The target is an ASCH domain-containing protein from Lactobacillaceae.

Target sequence: MAEDKLAQLVVTGKKTATSSSLISYTYEEERMPVVNQYDVVLDGFDQPVAIIQYTKIEIMPIKEVSNLFASLEGEGDLSLSYWWYNVHKKIFTAELEAWGKQFSDELLIVCQTFKVVG

Starting nanobody, numbered sequentially along the chain: QVQLQESGGGLVQAGGSLRLSCTASGRTFSDYDMGWFRQAPGKDREFVAAIMSNGDTMDNAGSVKGRFTISRDNAKNTVYLQMNSLKPEDTAVYYCAALEYSRGQGMLRPLYWGQGTQVTVSS

Here is the predicted structure of the unmutated complex.
Amino acid sequence: MAEDKLAQLVVTGKKTATSSSLISYTYEEERMPVVNQYDVVLDGFDQPVAIIQYTKIEIMPIKEVSNLFASLEGEGDLSLSYWWYNVHKKIFTAELEAWGKQFSDELLIVCQTFKVVG
Amino acid sequence: QVQLQESGGGLVQAGGSLRLSCTASGRTFSDYDMGWFRQAPGKDREFVAAIMSNGDTMDNAGSVKGRFTISRDNAKNTVYLQMNSLKPEDTAVYYCAALEYSRGQGMLRPLYWGQGTQVTVSS
């Protein structure tokens, strides 16, 4: 499952960042994480596989996401092109369409950097 | 919002047992997933165990390997950690936390923490 692959990337240290649309926190009624907060990472079977601690939280338009941040997400060839065209544009477009919204390259993204602590 | 109070910590000999309790005040205890974490001196906080609102449990099999059992009593707004076969390396401050599942990211997020209770295991 995609969730298992992402969790394994965190466990192995290949993934030290994740992203979400800012608007998703409103539609999902979730709190945005803050620096120094802990999260328990679950795999695709809801088993705890790691604890992370957020080291940086930045909000920016998706068009401004850097090559460095994209590489920290640990997916594919680690390129911004893979991050943008193969993964995140598709995910955010589908998410926004479910809420009756259109994708825009001005979409605000919450960029979350973390370290594995346990 | 929930407030958490741990109890049951103390000094115990290696091989012994302790039961920690965490009582929640507030109106939504049964809606929260609950967890235990610990922090030994000079180390980062470590996940110990969680019990979901539906009763499913998880533990840190690498460090506790079936020695600890988490349970909950929603009528008493209390979560328990039964710790058996204690070892000196289990010495830590144990924290109770109320957790929330982050749907978008597949995470259990500690929202509220107790103040902690000291467990000391002597050799």

All structures and binding outcomes described here are computed predictions, not assay results.

The first step, R103P+G106Q+L108Y+R109L in CDR3, gives a much worse predicted binder than the starting design. Originally, R103 and R109 form salt bridges with target E28 and D39, while G106 and L108 pair their backbones with target L42 and V40. The variant cannot be placed reliably on the target. Removing two positive charges from beside acidic residues is a plausible cost, but no substitution is isolated. The starting sequence remains the working design.

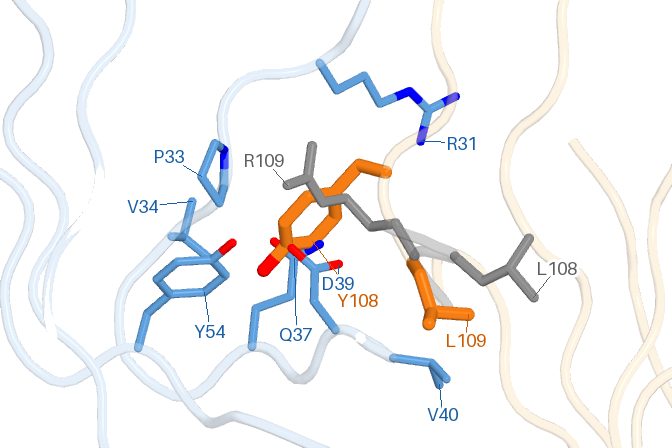
R109L and L108Y, overlaid on the earlier pose near target R31, D39 and V40, with old side chains gray, new ones orange and target residues blue. Dashes in these pictures mark polar contacts in a single prediction; some don't hold up in repeat predictions, and the text doesn't count them.

The predicted outcome of S102G is a loss of engagement. This CDR3 serine hydrogen-bonds to target E30, which glycine only grazes, so the hydroxyl probably makes a useful contribution. Serine stays.

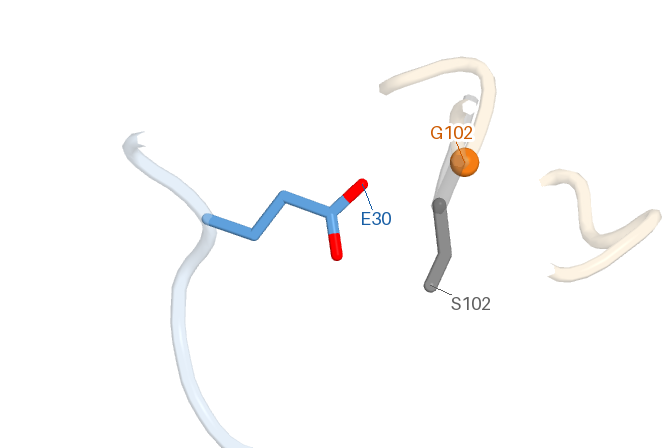
S102G beside target E30.

Taken on its own, L108V appears to disfavor binding in the model. Valine keeps the backbone hydrogen bond to target V40 and still rests against V40 and L42, but binder Y112 loses its hydrogen bond to target R31. The shorter side chain may alter how the loop sits, and leucine is retained.

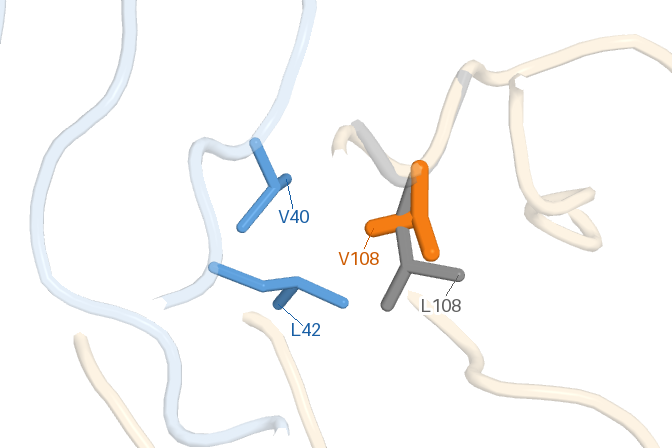
L108V with target V40 and L42.

The expected effect of G106A is that binding gets neither stronger nor weaker. Alanine preserves the backbone hydrogen bond with target L42 and adds packing against it. There seems to be room for a side chain here, but a methyl group brings no clear benefit and is not adopted.

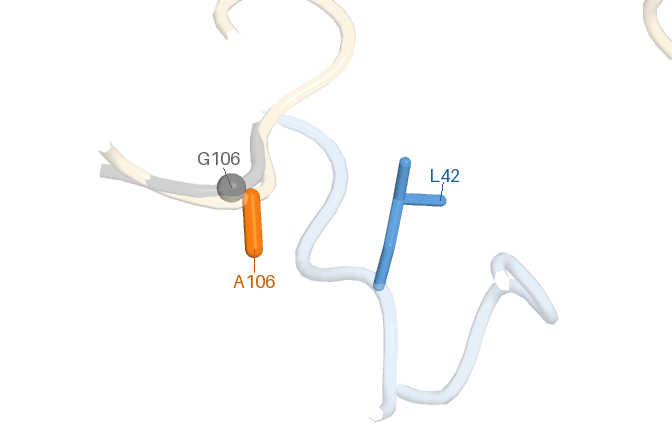
G106A beside target L42.

Where P110Y+Y112A is made, predicted affinity falls sharply. Near the end of CDR3, P110 lies against target Y38 and Y112 hydrogen-bonds to target R31. The variant has no dependable pose and is dropped. Losing proline's rigidity, tyrosine's hydrogen bond or both could be responsible.

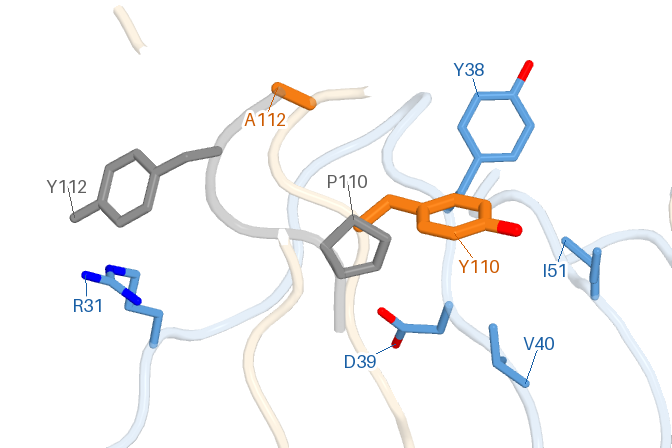
P110Y and Y112A near target R31, Y38 and D39.

For the binder carrying G106K, predicted association is favored over the working design. Lysine keeps the backbone bond to target L42, lies against E3 and forms a salt bridge with D46. Since alanine is neutral here, the gain probably comes from lysine's reach and positive charge. G106K enters the working design.

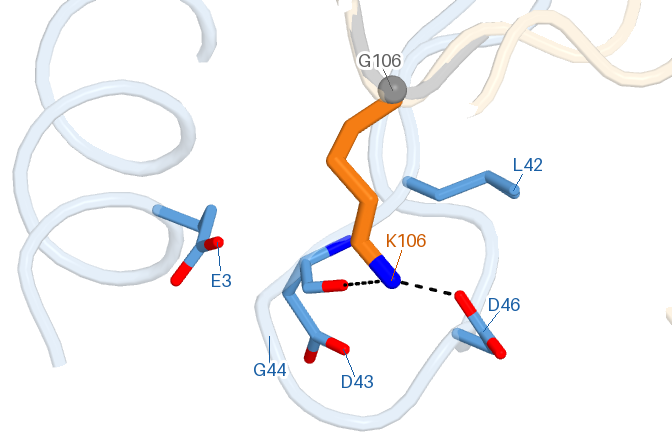
G106K with target E3, L42 and D46.

G104L+Q105H+K106L+L108V gives a much worse predicted binder. L104 gains packing against target S24, Y25, E28 and E30, and H105 adds a hydrogen bond to target Y25. However, L106 loses both the salt bridge to target D46 and the backbone bond to L42, and binder Y101 no longer hydrogen-bonds to D46. These losses, together with a valine already unfavorable alone, may outweigh the new contacts. None of the substitutions is kept.

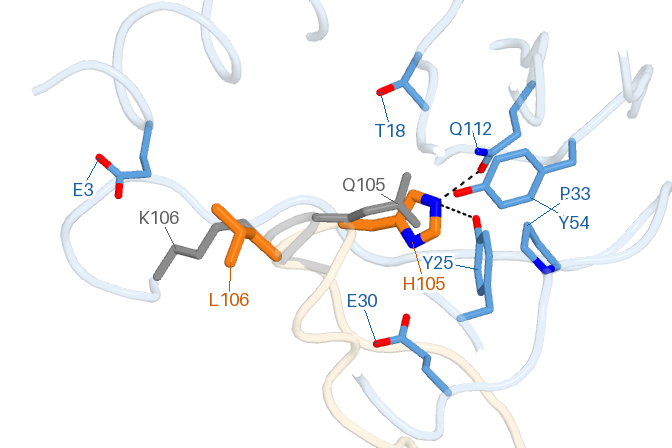
K106L and Q105H near target E3, Y25 and Q112.

The computed outcome of Y101F+S102T+L108M+Y112H is a large loss of engagement. F101 still touches target L42 but lacks the hydroxyl that bonds to D46. T102 and H112 give up the hydrogen bonds to target E30 and R31, while M108 maintains backbone pairing with target V40. The loss of polar contacts across CDR3 is a likely cause, and the working design stands.

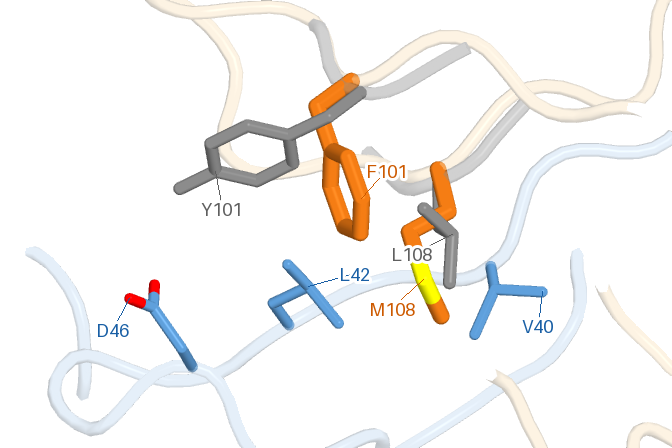
L108M and Y101F with target V40, L42 and D46.

Taken together, E100D+R103N+P110N+Y112T appears to strongly disfavor predicted binding. In the working design, E100 and R103 only brush the target, whereas P110 and Y112 engage target Y38 and R31. Replacing the latter pair again accompanies a large loss, although without a reliable pose the cause remains uncertain. The variant is set aside.

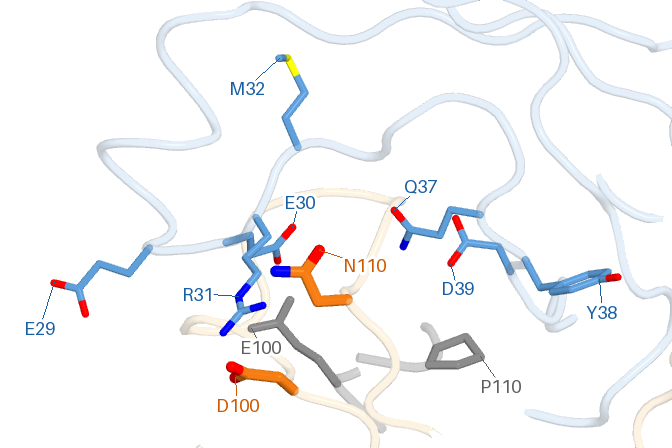
P110N and E100D, overlaid on the earlier pose near target E30, R31 and Y38.

The expected effect of S102L+G104N+L108G+Y112F is that binding gets much weaker. The variant lacks the hydroxyls of S102 and Y112, residues that bond to target E30 and R31, and places flexible glycine where the binder pairs with target V40. Any of these could matter, but no trustworthy pose is available to show how. Nothing is carried forward.

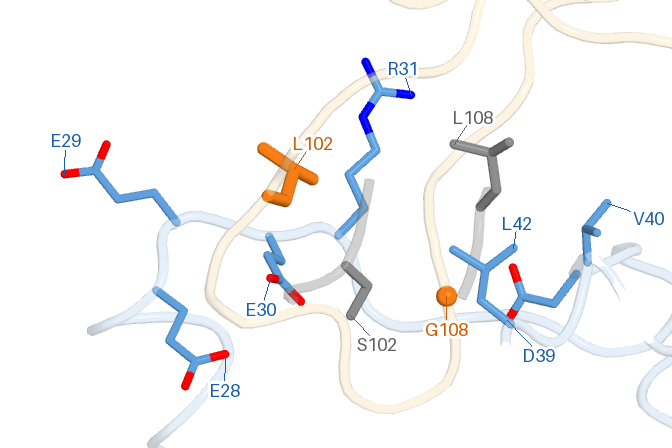
L108G and S102L, overlaid on the earlier pose near target E30, V40 and L42.

Where L108D+Y112S is made, modelled affinity drops steeply, and the binding geometry is again uncertain. Aspartate would bring a negative charge beside the target's hydrophobic V40 and acidic D39, while serine is probably too short to replace tyrosine at target R31. The pair is rejected.

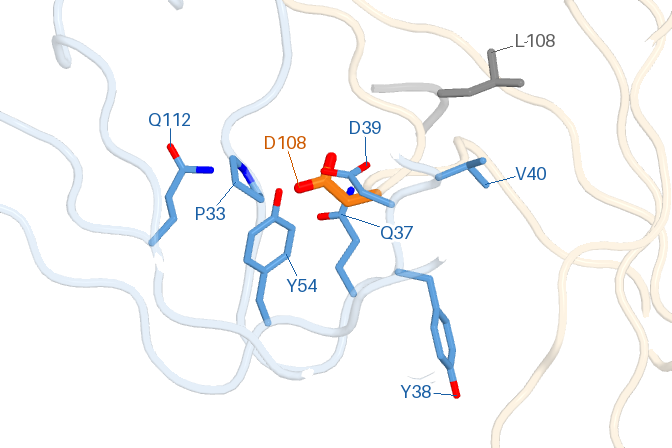
L108D, overlaid on the earlier pose near target Y38, D39 and V40.

For the binder carrying E100L+Q105H+K106N+M107T, predicted association is disfavored relative to the working design. N106 hydrogen-bonds to the backbone of target L42 and D43, T107 bonds to target D39, and H105 packs against target Y25, while L100 makes no lasting contact. Target D46, however, loses both its salt bridge to binder K106 and its hydrogen bond to binder Y101. The neutral contacts seem not to compensate, and the variant is not kept.

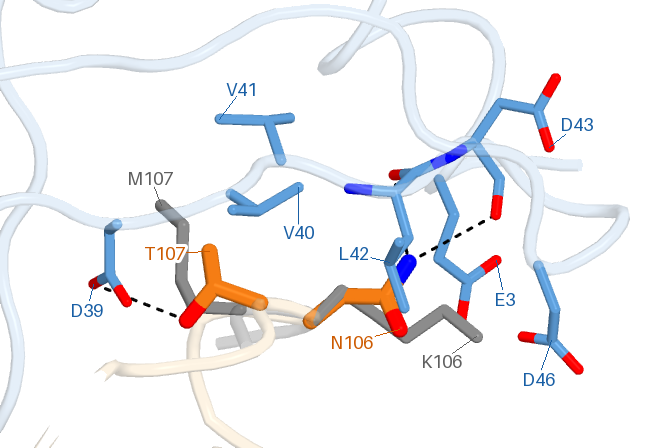
K106N and M107T with target D39, L42, D43 and D46.

L108I gives a worse predicted binder. Isoleucine preserves the backbone bond to target V40 and packs against V40 and L42, so the contacts do not explain the loss. Valine also does worse here, suggesting that leucine's shape matters beyond its hydrophobicity. L108 stays.

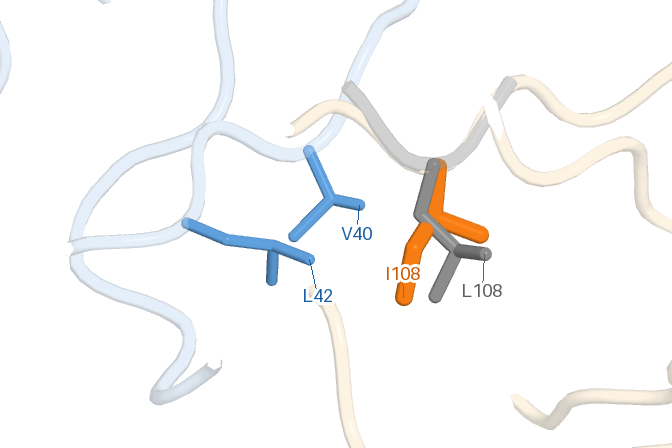
L108I with target V40 and L42.

The predicted outcome of Q105R+M107V is improved engagement. Q105 hydrogen-bonds to the target's Q112, whereas R105 forms salt bridges with target E28 and E30, bonds to S24 and lies against Y25. V107 keeps contact with target D39 but gives up methionine's packing against V41 and I52. Arginine's match to the acidic patch is a plausible explanation, although the substitutions are not tested separately. Both join the working design.

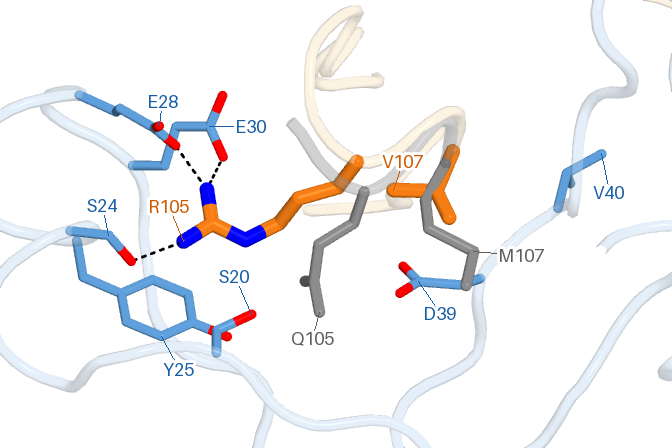
Q105R and M107V with target S24, Y25, E28, E30 and D39.

As a set, D59G+V107T+P110Q+Y112F appears to disfavor binding in the model. Position 59, in CDR2, is marginal to the interface with either residue, and T107 gains a backbone bond to target L42. Q110 contacts target Q37 in place of Y38, F112 cannot maintain the hydrogen bond to target R31, and binder L108 loses packing against target L42. The changes at 110 and 112 may again contribute, and the working design is unchanged.

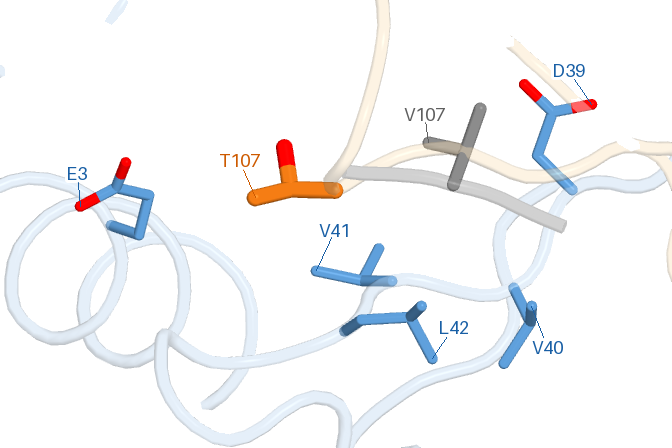
V107T near target D39, V40, V41 and L42.

The expected effect of F29D+M52N+E100Q+G104S is that binding gets stronger. Q100 retains packing against target E30 and adds hydrogen bonds to the backbone of E29 and R31, plausibly because an amide can donate where a carboxylate cannot. It also removes a negative charge from an acidic neighborhood. S104 bonds to target E28, where glycine had no stable contact, and binder R105 gains bonds to target S20 and Y25. Positions 29 in CDR1 and 52 in CDR2 make no persistent contact before or after. Individual contributions are unresolved, and all four substitutions are adopted.

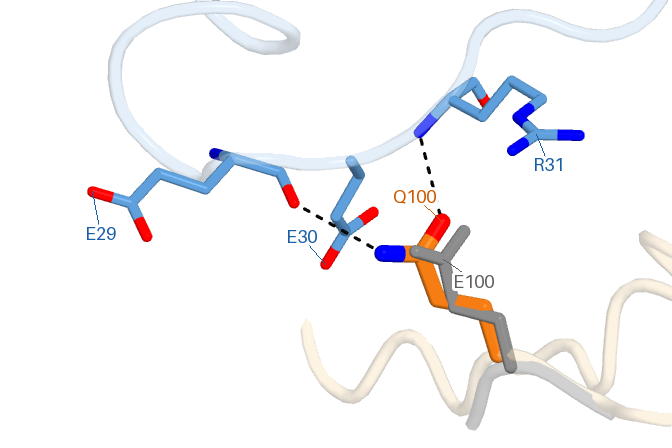
E100Q with target E29, E30 and R31.

Where Y101H+S102R+V107M+R109Q is made, predicted affinity slips. R102 forms salt bridges with target E30 and D39, and M107 recovers packing against target V41 and I52. However, H101 loses the hydrogen bond to target D46, and Q109 loses arginine's salt bridge to target D39 and its contacts with R31, P33 and Q37. A new positive charge seemingly does not make up for these losses, and the variant is discarded.

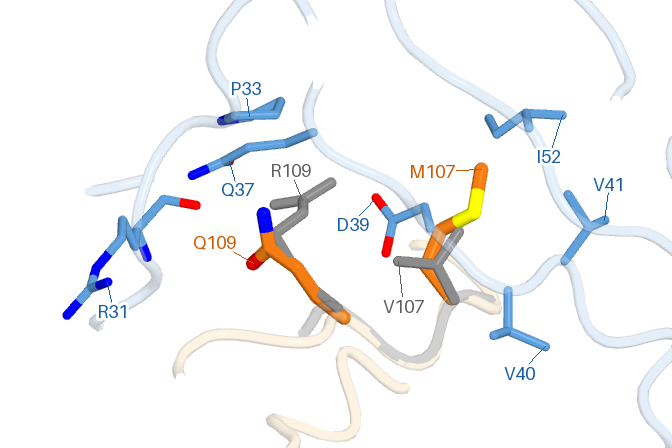
R109Q and V107M with target R31, Q37, D39, V41 and I52.

The best design carries F29D+M52N+E100Q+G104S+Q105R+G106K+M107V. It is predicted to bind far better than the start, with a confidently modelled interface.

Final sequence: QVQLQESGGGLVQAGGSLRLSCTASGRTDSDYDMGWFRQAPGKDREFVAAINSNGDTMDNAGSVKGRFTISRDNAKNTVYLQMNSLKPEDTAVYYCAALQYSRSRKVLRPLYWGQGTQVTVSS

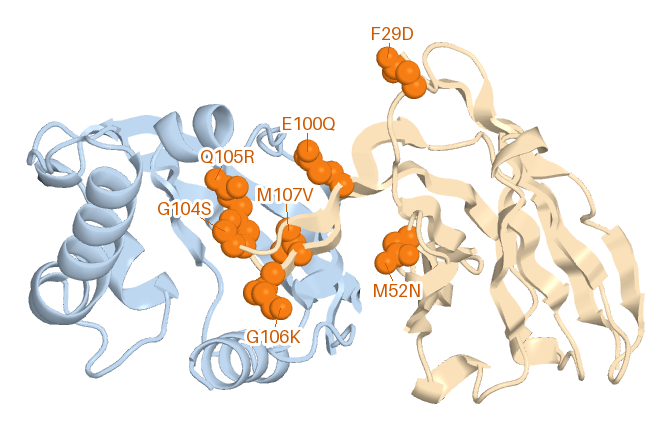
The final complex, with the target pale blue, the binder pale orange and side chains that differ from the start as orange spheres.

The predictions favor a binder whose CDR3 pairs its backbone with the target strand at V40 and L42, through binder positions 108 and 106, while framework F37 and F47 cover target V40 and I51. Around this core they favor long, positive side chains that reach acidic residues: R105 for target E28 and E30, K106 for target D46, and R109 for target D39. Among the adopted substitutions, only G106K is shown to help on its own. Neutral hydrogen-bonding residues complete the interface, with binder Q100, S102 and S104 along target residues 28 to 31, binder Y101 at target D46, and binder Y112 at target R31. Position 108 does best with leucine, and proline at 110 rests against target Y38.

The predictions argue against glycine at binder position 102 and against even conservative swaps to valine or isoleucine at 108. On the less direct evidence of combined substitutions, they also discourage removing the charge at 106 or 109, replacing P110, or giving up either tyrosine at 101 or 112, even when new contacts appear elsewhere.